# Exploring the interface of a minibinder for uL23c

The target is large ribosomal subunit protein uL23c.

Target sequence: MKLLITEKTNKLIKQNQYIFEVDTTLTKKHIKLLLEQFYNIKIERINTLNMVSKKKAIVKFTKPIPIFE

Starting binder sequence: MSEIEEKIILLASFSIFAAKLLAISKNSPRAKRMAKTMREIASEFNEEDLERAKEIIRREFIDEGEEGYRKALKVFTEIVKEVKENQ

Folding the sequences together gives this model.
């Protein structure tokens, strides 16, 4: 699982929205559990898009997450 | 079963993320909370499930480096040991 940081994602980051590339078998419930525990920040909204080999999770947090680590 | 396979991948992912927190701070409260969740997940696993989770951790670090793998594996191994010791 990794956070995608591109020029296209910069607009979303300003709105506390982040795109994660995750394993296709992980559900929204478990992605939320992992990320909320890791960041200790509540997730307001999560949507997923299934790709062929990976899943993208579009996640909005209630406040900004630290992304430089 | 697809549910158990998801949890195997989830445990591997938790190990990787908890290791990142512990690299920043040895007494991370977030890592301790994650460790509790990891123990709950791992308590459902047999030895085959645990070995598969370890293999997934290895695959996640092929391109990211040996040190990250060793740290994540250390966290995973400590959790498994704690689960077995509580039997």
């Amino acid at each position: 699982m990794k956070l995608l940081i591109t020029e296209k994602t910069n607009k979303l980051i300003k709105q506390n929205q982040y795109i994660f590339e995750v394993d296709t078998t992980l559900t929204k419930k478990h992605i939320k559990l992992l990320l909320e525990q890791f960041y200790n920040i509540k997730i307001e909204r999560i949507n997923t898009l299934n790709m062929v080999s990976k899943k993208k999770a579009i996640v909005k947090f209630t406040k900004p997450i630290p992304i430089f680590e | 079963m697809s549910e158990i396979e998801e949890k195997i991948i989830l445990l591997a992912s938790f190990s990787i993320f908890a290791a990142k927190l512990l690299a920043i701070s040895k007494n991370s409260p977030r890592a301790k909370r994650m460790a509790k969740t990891m123990r709950e997940i791992a308590s459902e696993f047999n030895e085959e499930d645990l070995e598969r989770a370890k293999e997934i951790i290895r695959r996640e670090f092929i391109d990211e480096g040996e040190e990250g793998y060793r740290k994540a594996l250390k966290v995973f191994t400590e959790i498994v040991k704690e689960v077995k010791e509580n039997q």

All structures here are computed, and their implications for binding are predictions that no experiment has checked.

## The first helix and its neighbors

Carrying methionine in place of Phe17 and alanine in place of Leu21, the binder is predicted to attach far less firmly. On its first helix, Met17 keeps the old ring's contacts with target Met1, Leu34 and Phe38, but Ala21 hardly reaches target Phe38, against which leucine rests. Uncovering that ring may be the cost, although binder Glu6 also loses contacts. The starting design remains the template, the best design so far, from which each mutant is made.

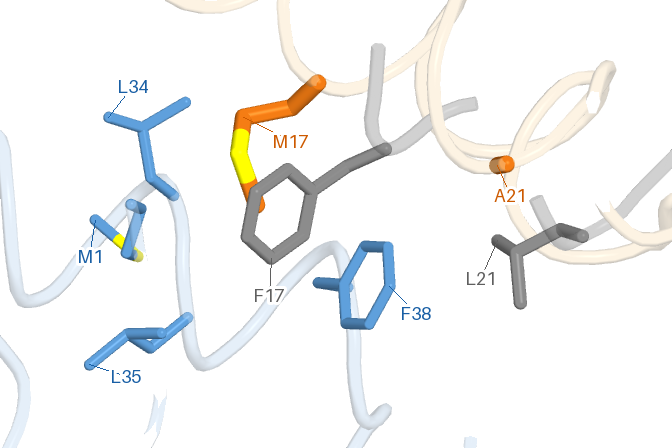
Methionine in place of Phe17 and alanine in place of Leu21 (old side chains gray, new orange), with target Met1, Leu34, Leu35 and Phe38 (blue). Throughout, dashed lines are the polar contacts of just the one model drawn; the description keeps to bonds found in a majority of the models.

With threonine in place of Ser13 and lysine in place of Arg33, predicted binding is enhanced. Serine only grazes target Leu26 and Leu34, whereas threonine, with its extra methyl group, settles against target Met1 and Leu34. Lys33 stays beside target Gln37 but gives up a hydrogen bond to target Asn40. Added nonpolar contact is a plausible explanation, though neither mutation is tested alone. Both enter the template.

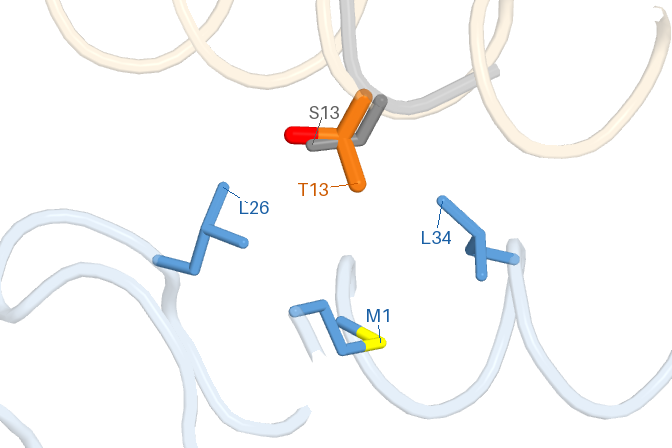
Threonine in place of Ser13, with target Met1, Leu26 and Leu34.

Modeled binding by the mutant with glutamine in place of Glu6 and methionine in place of Phe17 surpasses that of the template. Glu6 touches target Thr25 and Leu26 and hydrogen-bonds to target Thr27 and His30; Gln6 simply leans on that histidine. Met17 keeps the same partners, and binder Leu10 gains target Leu34. These contacts do not readily explain the gain, but the result casts suspicion on alanine in the first mutant. Both mutations are kept.

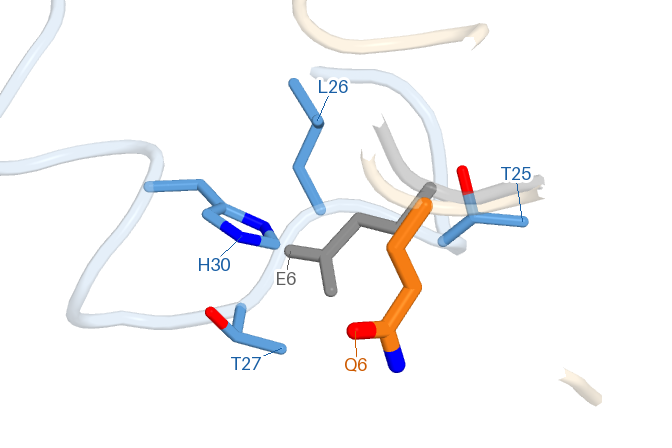
Glutamine in place of Glu6, with target Thr25, Leu26, Thr27 and His30.

Introducing leucine in place of Lys20 and tyrosine in place of Leu21 is predicted to lower binding sharply. Position 20 loses its faint contact with target Met1 and Phe38, and position 21 moves from target Phe38 to target Met1 as the binder docks differently. Tyrosine may be too bulky for the original fit. The template stands.

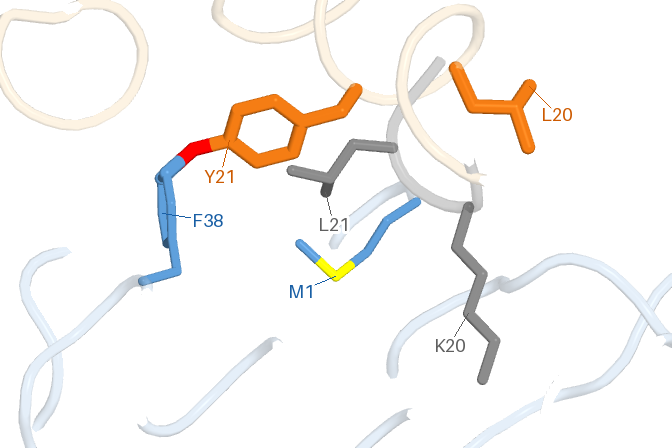
Leucine in place of Lys20 and tyrosine in place of Leu21, with target Met1 and Phe38, the old binder overlaid on the new pose.

With isoleucine in place of Phe14 and lysine in place of Met17, binding is expected to fall far below the template's. Phe14 normally covers target Leu33, Leu34 and Gln37, beside the nonpolar patch under binder Met17. The mutant cannot be placed reliably, but removing a broad ring and adding a charge would both seem ill suited to this surface. Neither is kept.

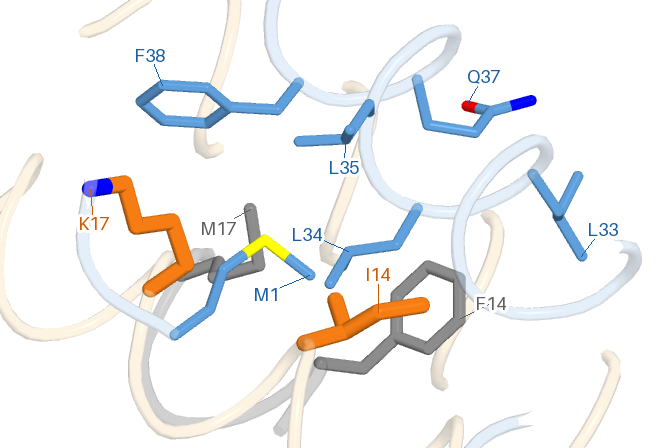
Isoleucine in place of Phe14 and lysine in place of Met17, with target Met1, Leu33, Leu34, Gln37 and Phe38.

Isoleucine in place of Gln6, evaluated with tyrosine in place of Ile9, hurts computed binding badly. In the template, which is retained, Gln6 meets target His30 and Ile9 lies against target loop residues Asp23, Thr25 and Leu26. Tyrosine might crowd that loop, though no trustworthy arrangement emerges to show it.

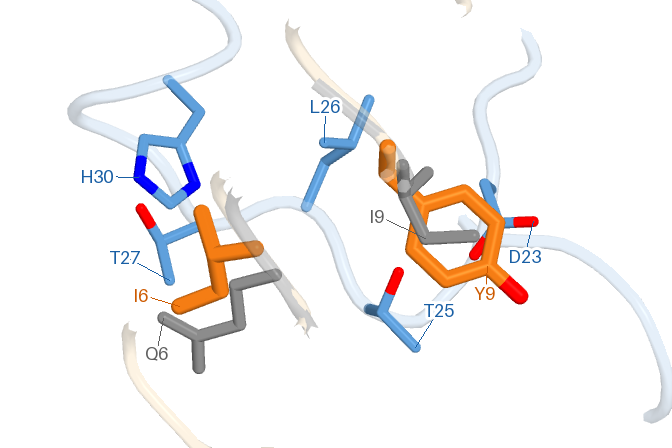
Isoleucine in place of Gln6 and tyrosine in place of Ile9, overlaid on the earlier pose, with target Asp23, Thr25, Leu26 and His30.

## The target helix and the flanking loops

Carrying glutamine in place of Phe14 and methionine in place of Arg59, the binder is expected to hold less firmly. Gln14 retains target Leu34 but loses target Leu33 and Gln37. On the binder's third helix, uncharged Met59 cannot reproduce arginine's salt bridge to target Asp23. Either loss could matter, and both mutations are dropped.

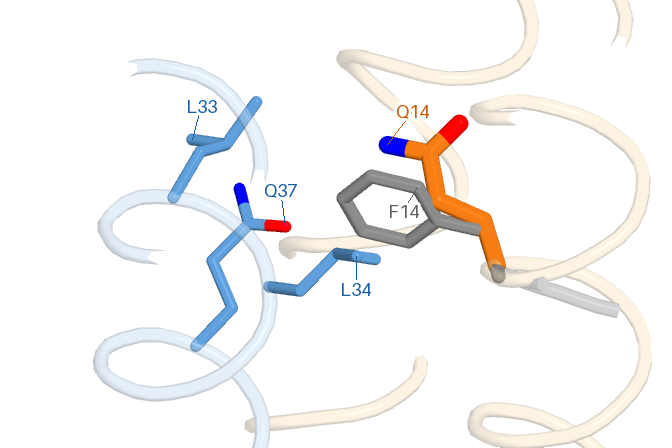
Glutamine in place of Phe14, with target Leu33, Leu34 and Gln37.

With phenylalanine in place of Met34 and asparagine in place of Arg59, predicted binding is greatly diminished. Met34, on the binder's second helix, fits against target Gln37 and Phe38, where a rigid ring may be awkward. Asparagine also removes the charge that pairs with target Asp23. The mutant's own contacts are uncertain, and the template is unchanged.

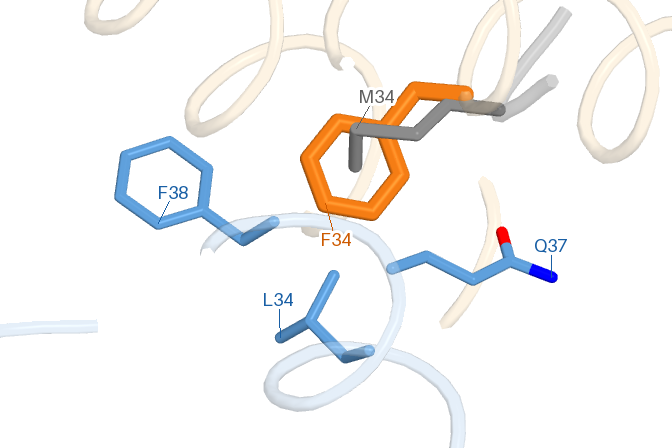
Phenylalanine in place of Met34, with target Leu34, Gln37 and Phe38.

Computed binding by the mutant with arginine in place of Lys20 and lysine in place of Ile56 exceeds that of the template. Where Lys20 only brushes the target, Arg20 hydrogen-bonds to the backbone of target Met1. Ile56 has no lasting partner, but Lys56 forms a salt bridge with target Asp23. Either polar link may contribute, and both mutations are carried forward.

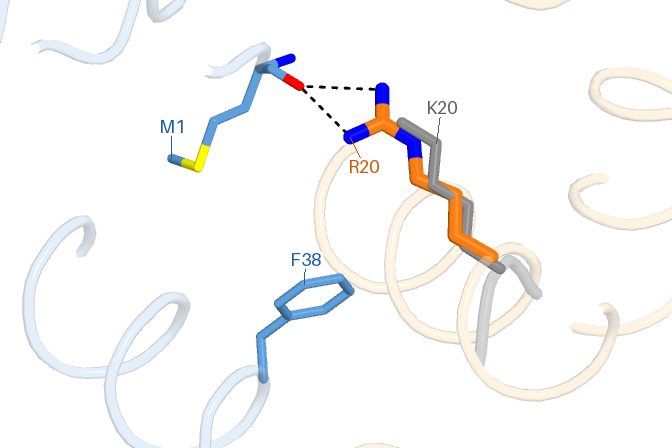
Arginine in place of Lys20, with target Met1 and Phe38.

## Around target Leu34 and Phe38

Introducing valine in place of Leu10 and glutamine in place of Met17 is predicted to lower binding steeply. Leu10 spans target Leu26, His30 and Leu34, while Met17 covers target Met1, Leu34 and Phe38. A shorter side chain and a polar one probably serve this surface poorly, although the model settles on no dependable placement. Neither is adopted.

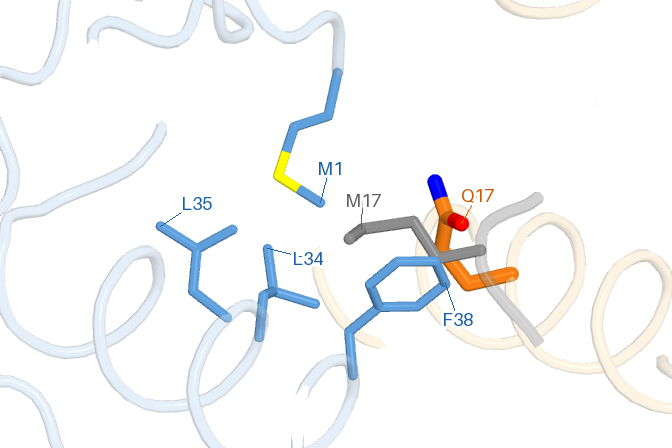
Glutamine in place of Met17, with target Met1, Leu34, Leu35 and Phe38.

With leucine in place of Met17 and arginine in place of Lys33, binding is expected to decrease greatly. Leu17 keeps target Met1 and Phe38 but misses target Leu34, and binder Phe14 loses target Leu33. Arg33 touches target Asn40 and hydrogen-bonds to the backbone of target Gln37, which lysine merely rests against. New hydrogen bonds apparently cannot offset poorer nonpolar fit, and the template stays.

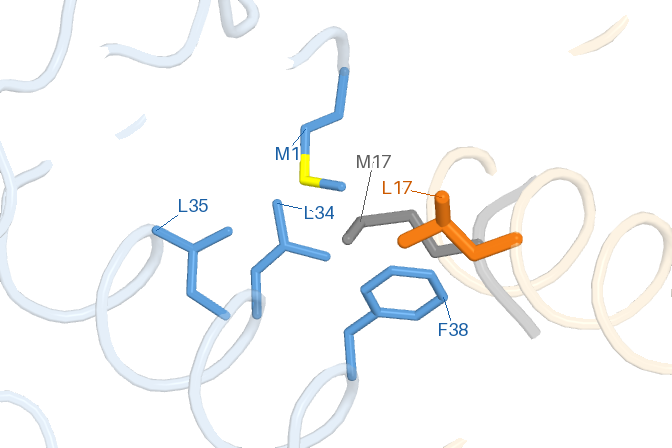
Leucine in place of Met17, with target Met1, Leu34, Leu35 and Phe38.

Glutamate in place of Leu10, evaluated with histidine in place of Lys56, severely hurts modeled binding. The binder shifts: Glu10 keeps target Leu34 and hydrogen-bonds to target Gln37, but leaves target Leu26 and His30. His56 loses the salt bridge to target Asp23. Both a charge in the nonpolar patch and the broken pair are plausible causes. The mutant is set aside.

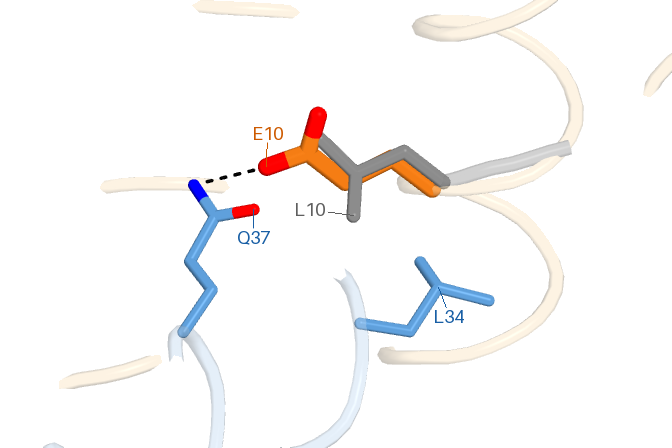
Glutamate in place of Leu10, with target Leu34 and Gln37, the old binder overlaid on the new pose.

Carrying lysine in place of Arg20 and isoleucine in place of Leu21, the binder is predicted to attach less firmly. Ile21 still meets target Phe38, but Lys20 lacks the backbone hydrogen bond to target Met1, and binder Ile24 and Arg30 both let go of target Glu69. These peripheral losses may account for the decline. The template is retained.

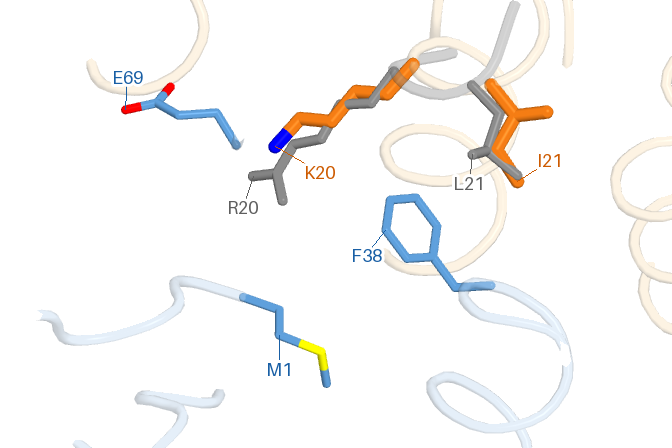
Lysine in place of Arg20 and isoleucine in place of Leu21, with target Met1, Phe38 and Glu69.

## The two ends of the target helix

With phenylalanine in place of Met17 and leucine in place of Arg30, predicted binding is much diminished. Arg30 hydrogen-bonds to the backbone of target Phe38, touches target Tyr39 and Asn40, and pairs with target Glu69. Leucine's side chain can supply neither polar link, but without a reliable complex or a single mutant, its share of the loss is unknown. Neither mutation is kept.

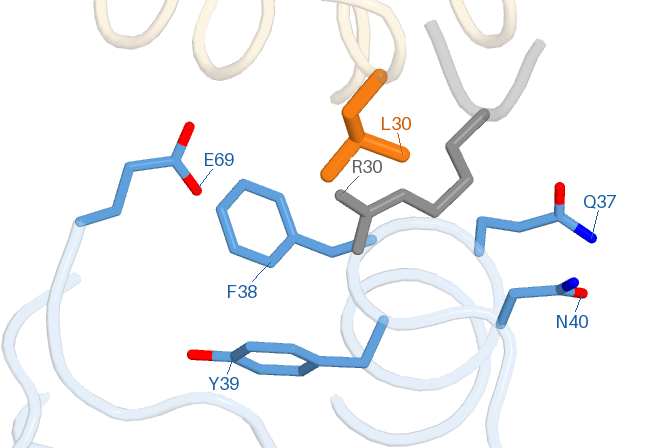
Leucine in place of Arg30, with target Phe38, Tyr39, Asn40 and Glu69.

Modeled binding by the mutant with glutamine in place of the binder's own Met1 and tyrosine in place of Leu10 trails the template's by a wide margin. Gln1 loses methionine's contact with target Thr25. Tyr10 keeps leucine's partners and adds a hydrogen bond to the backbone of target His30, while binder Phe14 loses target Leu33. The larger ring may disturb its neighbor, but the contacts hardly explain so large a drop. The template stands.

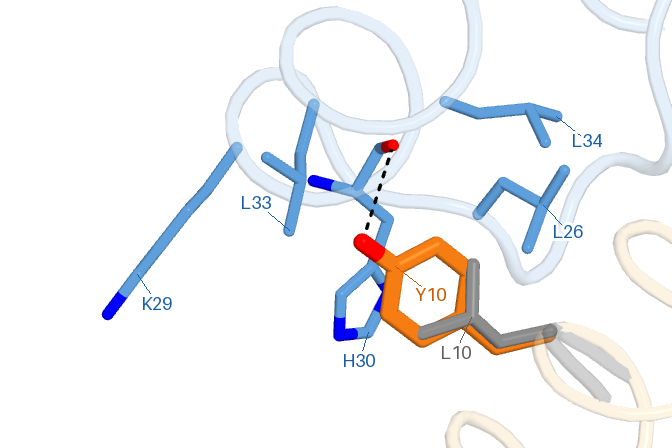
Tyrosine in place of Leu10, with target Leu26, Lys29, His30, Leu33 and Leu34.

Introducing serine in place of Arg30 and isoleucine in place of Thr37 is expected to lower binding drastically. Serine is probably too short to link target Phe38 and Glu69 as arginine does, and isoleucine lacks the hydroxyl for threonine's hydrogen bond to target Gln37. How this mutant would sit is unresolved, and it is discarded.

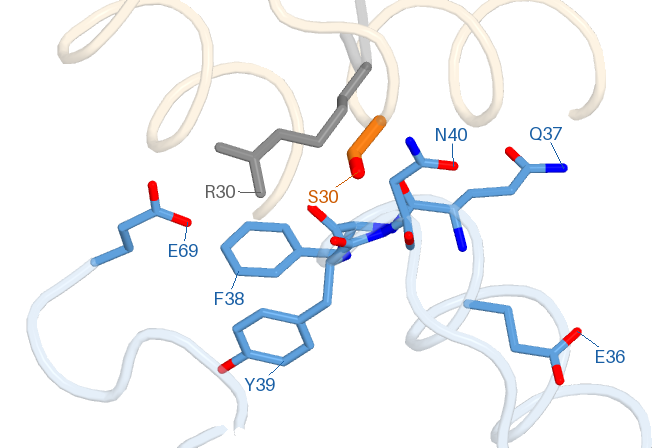
Serine in place of Arg30, overlaid on the earlier pose, with target Gln37, Phe38, Tyr39, Asn40 and Glu69.

## The whole interface

The best design, predicted to bind far better than the start, carries Gln6, Thr13, Met17, Arg20, Lys33 and Lys56.

Final binder sequence: MSEIEQKIILLATFSIMAARLLAISKNSPRAKKMAKTMREIASEFNEEDLERAKEKIRREFIDEGEEGYRKALKVFTEIVKEVKENQ

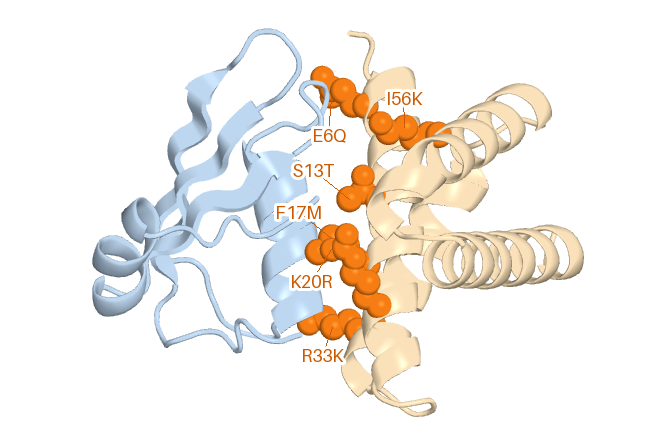
The final complex, with the target pale blue, the binder pale orange and side chains that differ from the start as orange spheres.

The predictions favor a closely fitted, largely nonpolar face over target Met1, Leu26, Leu33, Leu34 and Phe38. The binder supplies it with aliphatic Ile9, Leu10 and Leu21, small Thr13, aromatic Phe14, and flexible Met17 and Met34. Around that face, they favor long, positively charged side chains: Arg20 for the backbone of target Met1, Arg30 for target Glu69 and the Phe38 backbone, and Lys56 for target Asp23. Binder Thr37 adds a small polar partner for target Gln37.

Because the mutations come in pairs, lessons about single positions remain inferences. Taken together, the predictions argue against polar or charged residues at binder positions 10, 14 and 17, bulky rings at 9, 10, 21 and 34, and shorter side chains at 10, 21 and 30. They also discourage trading a close nonpolar fit for an extra hydrogen bond.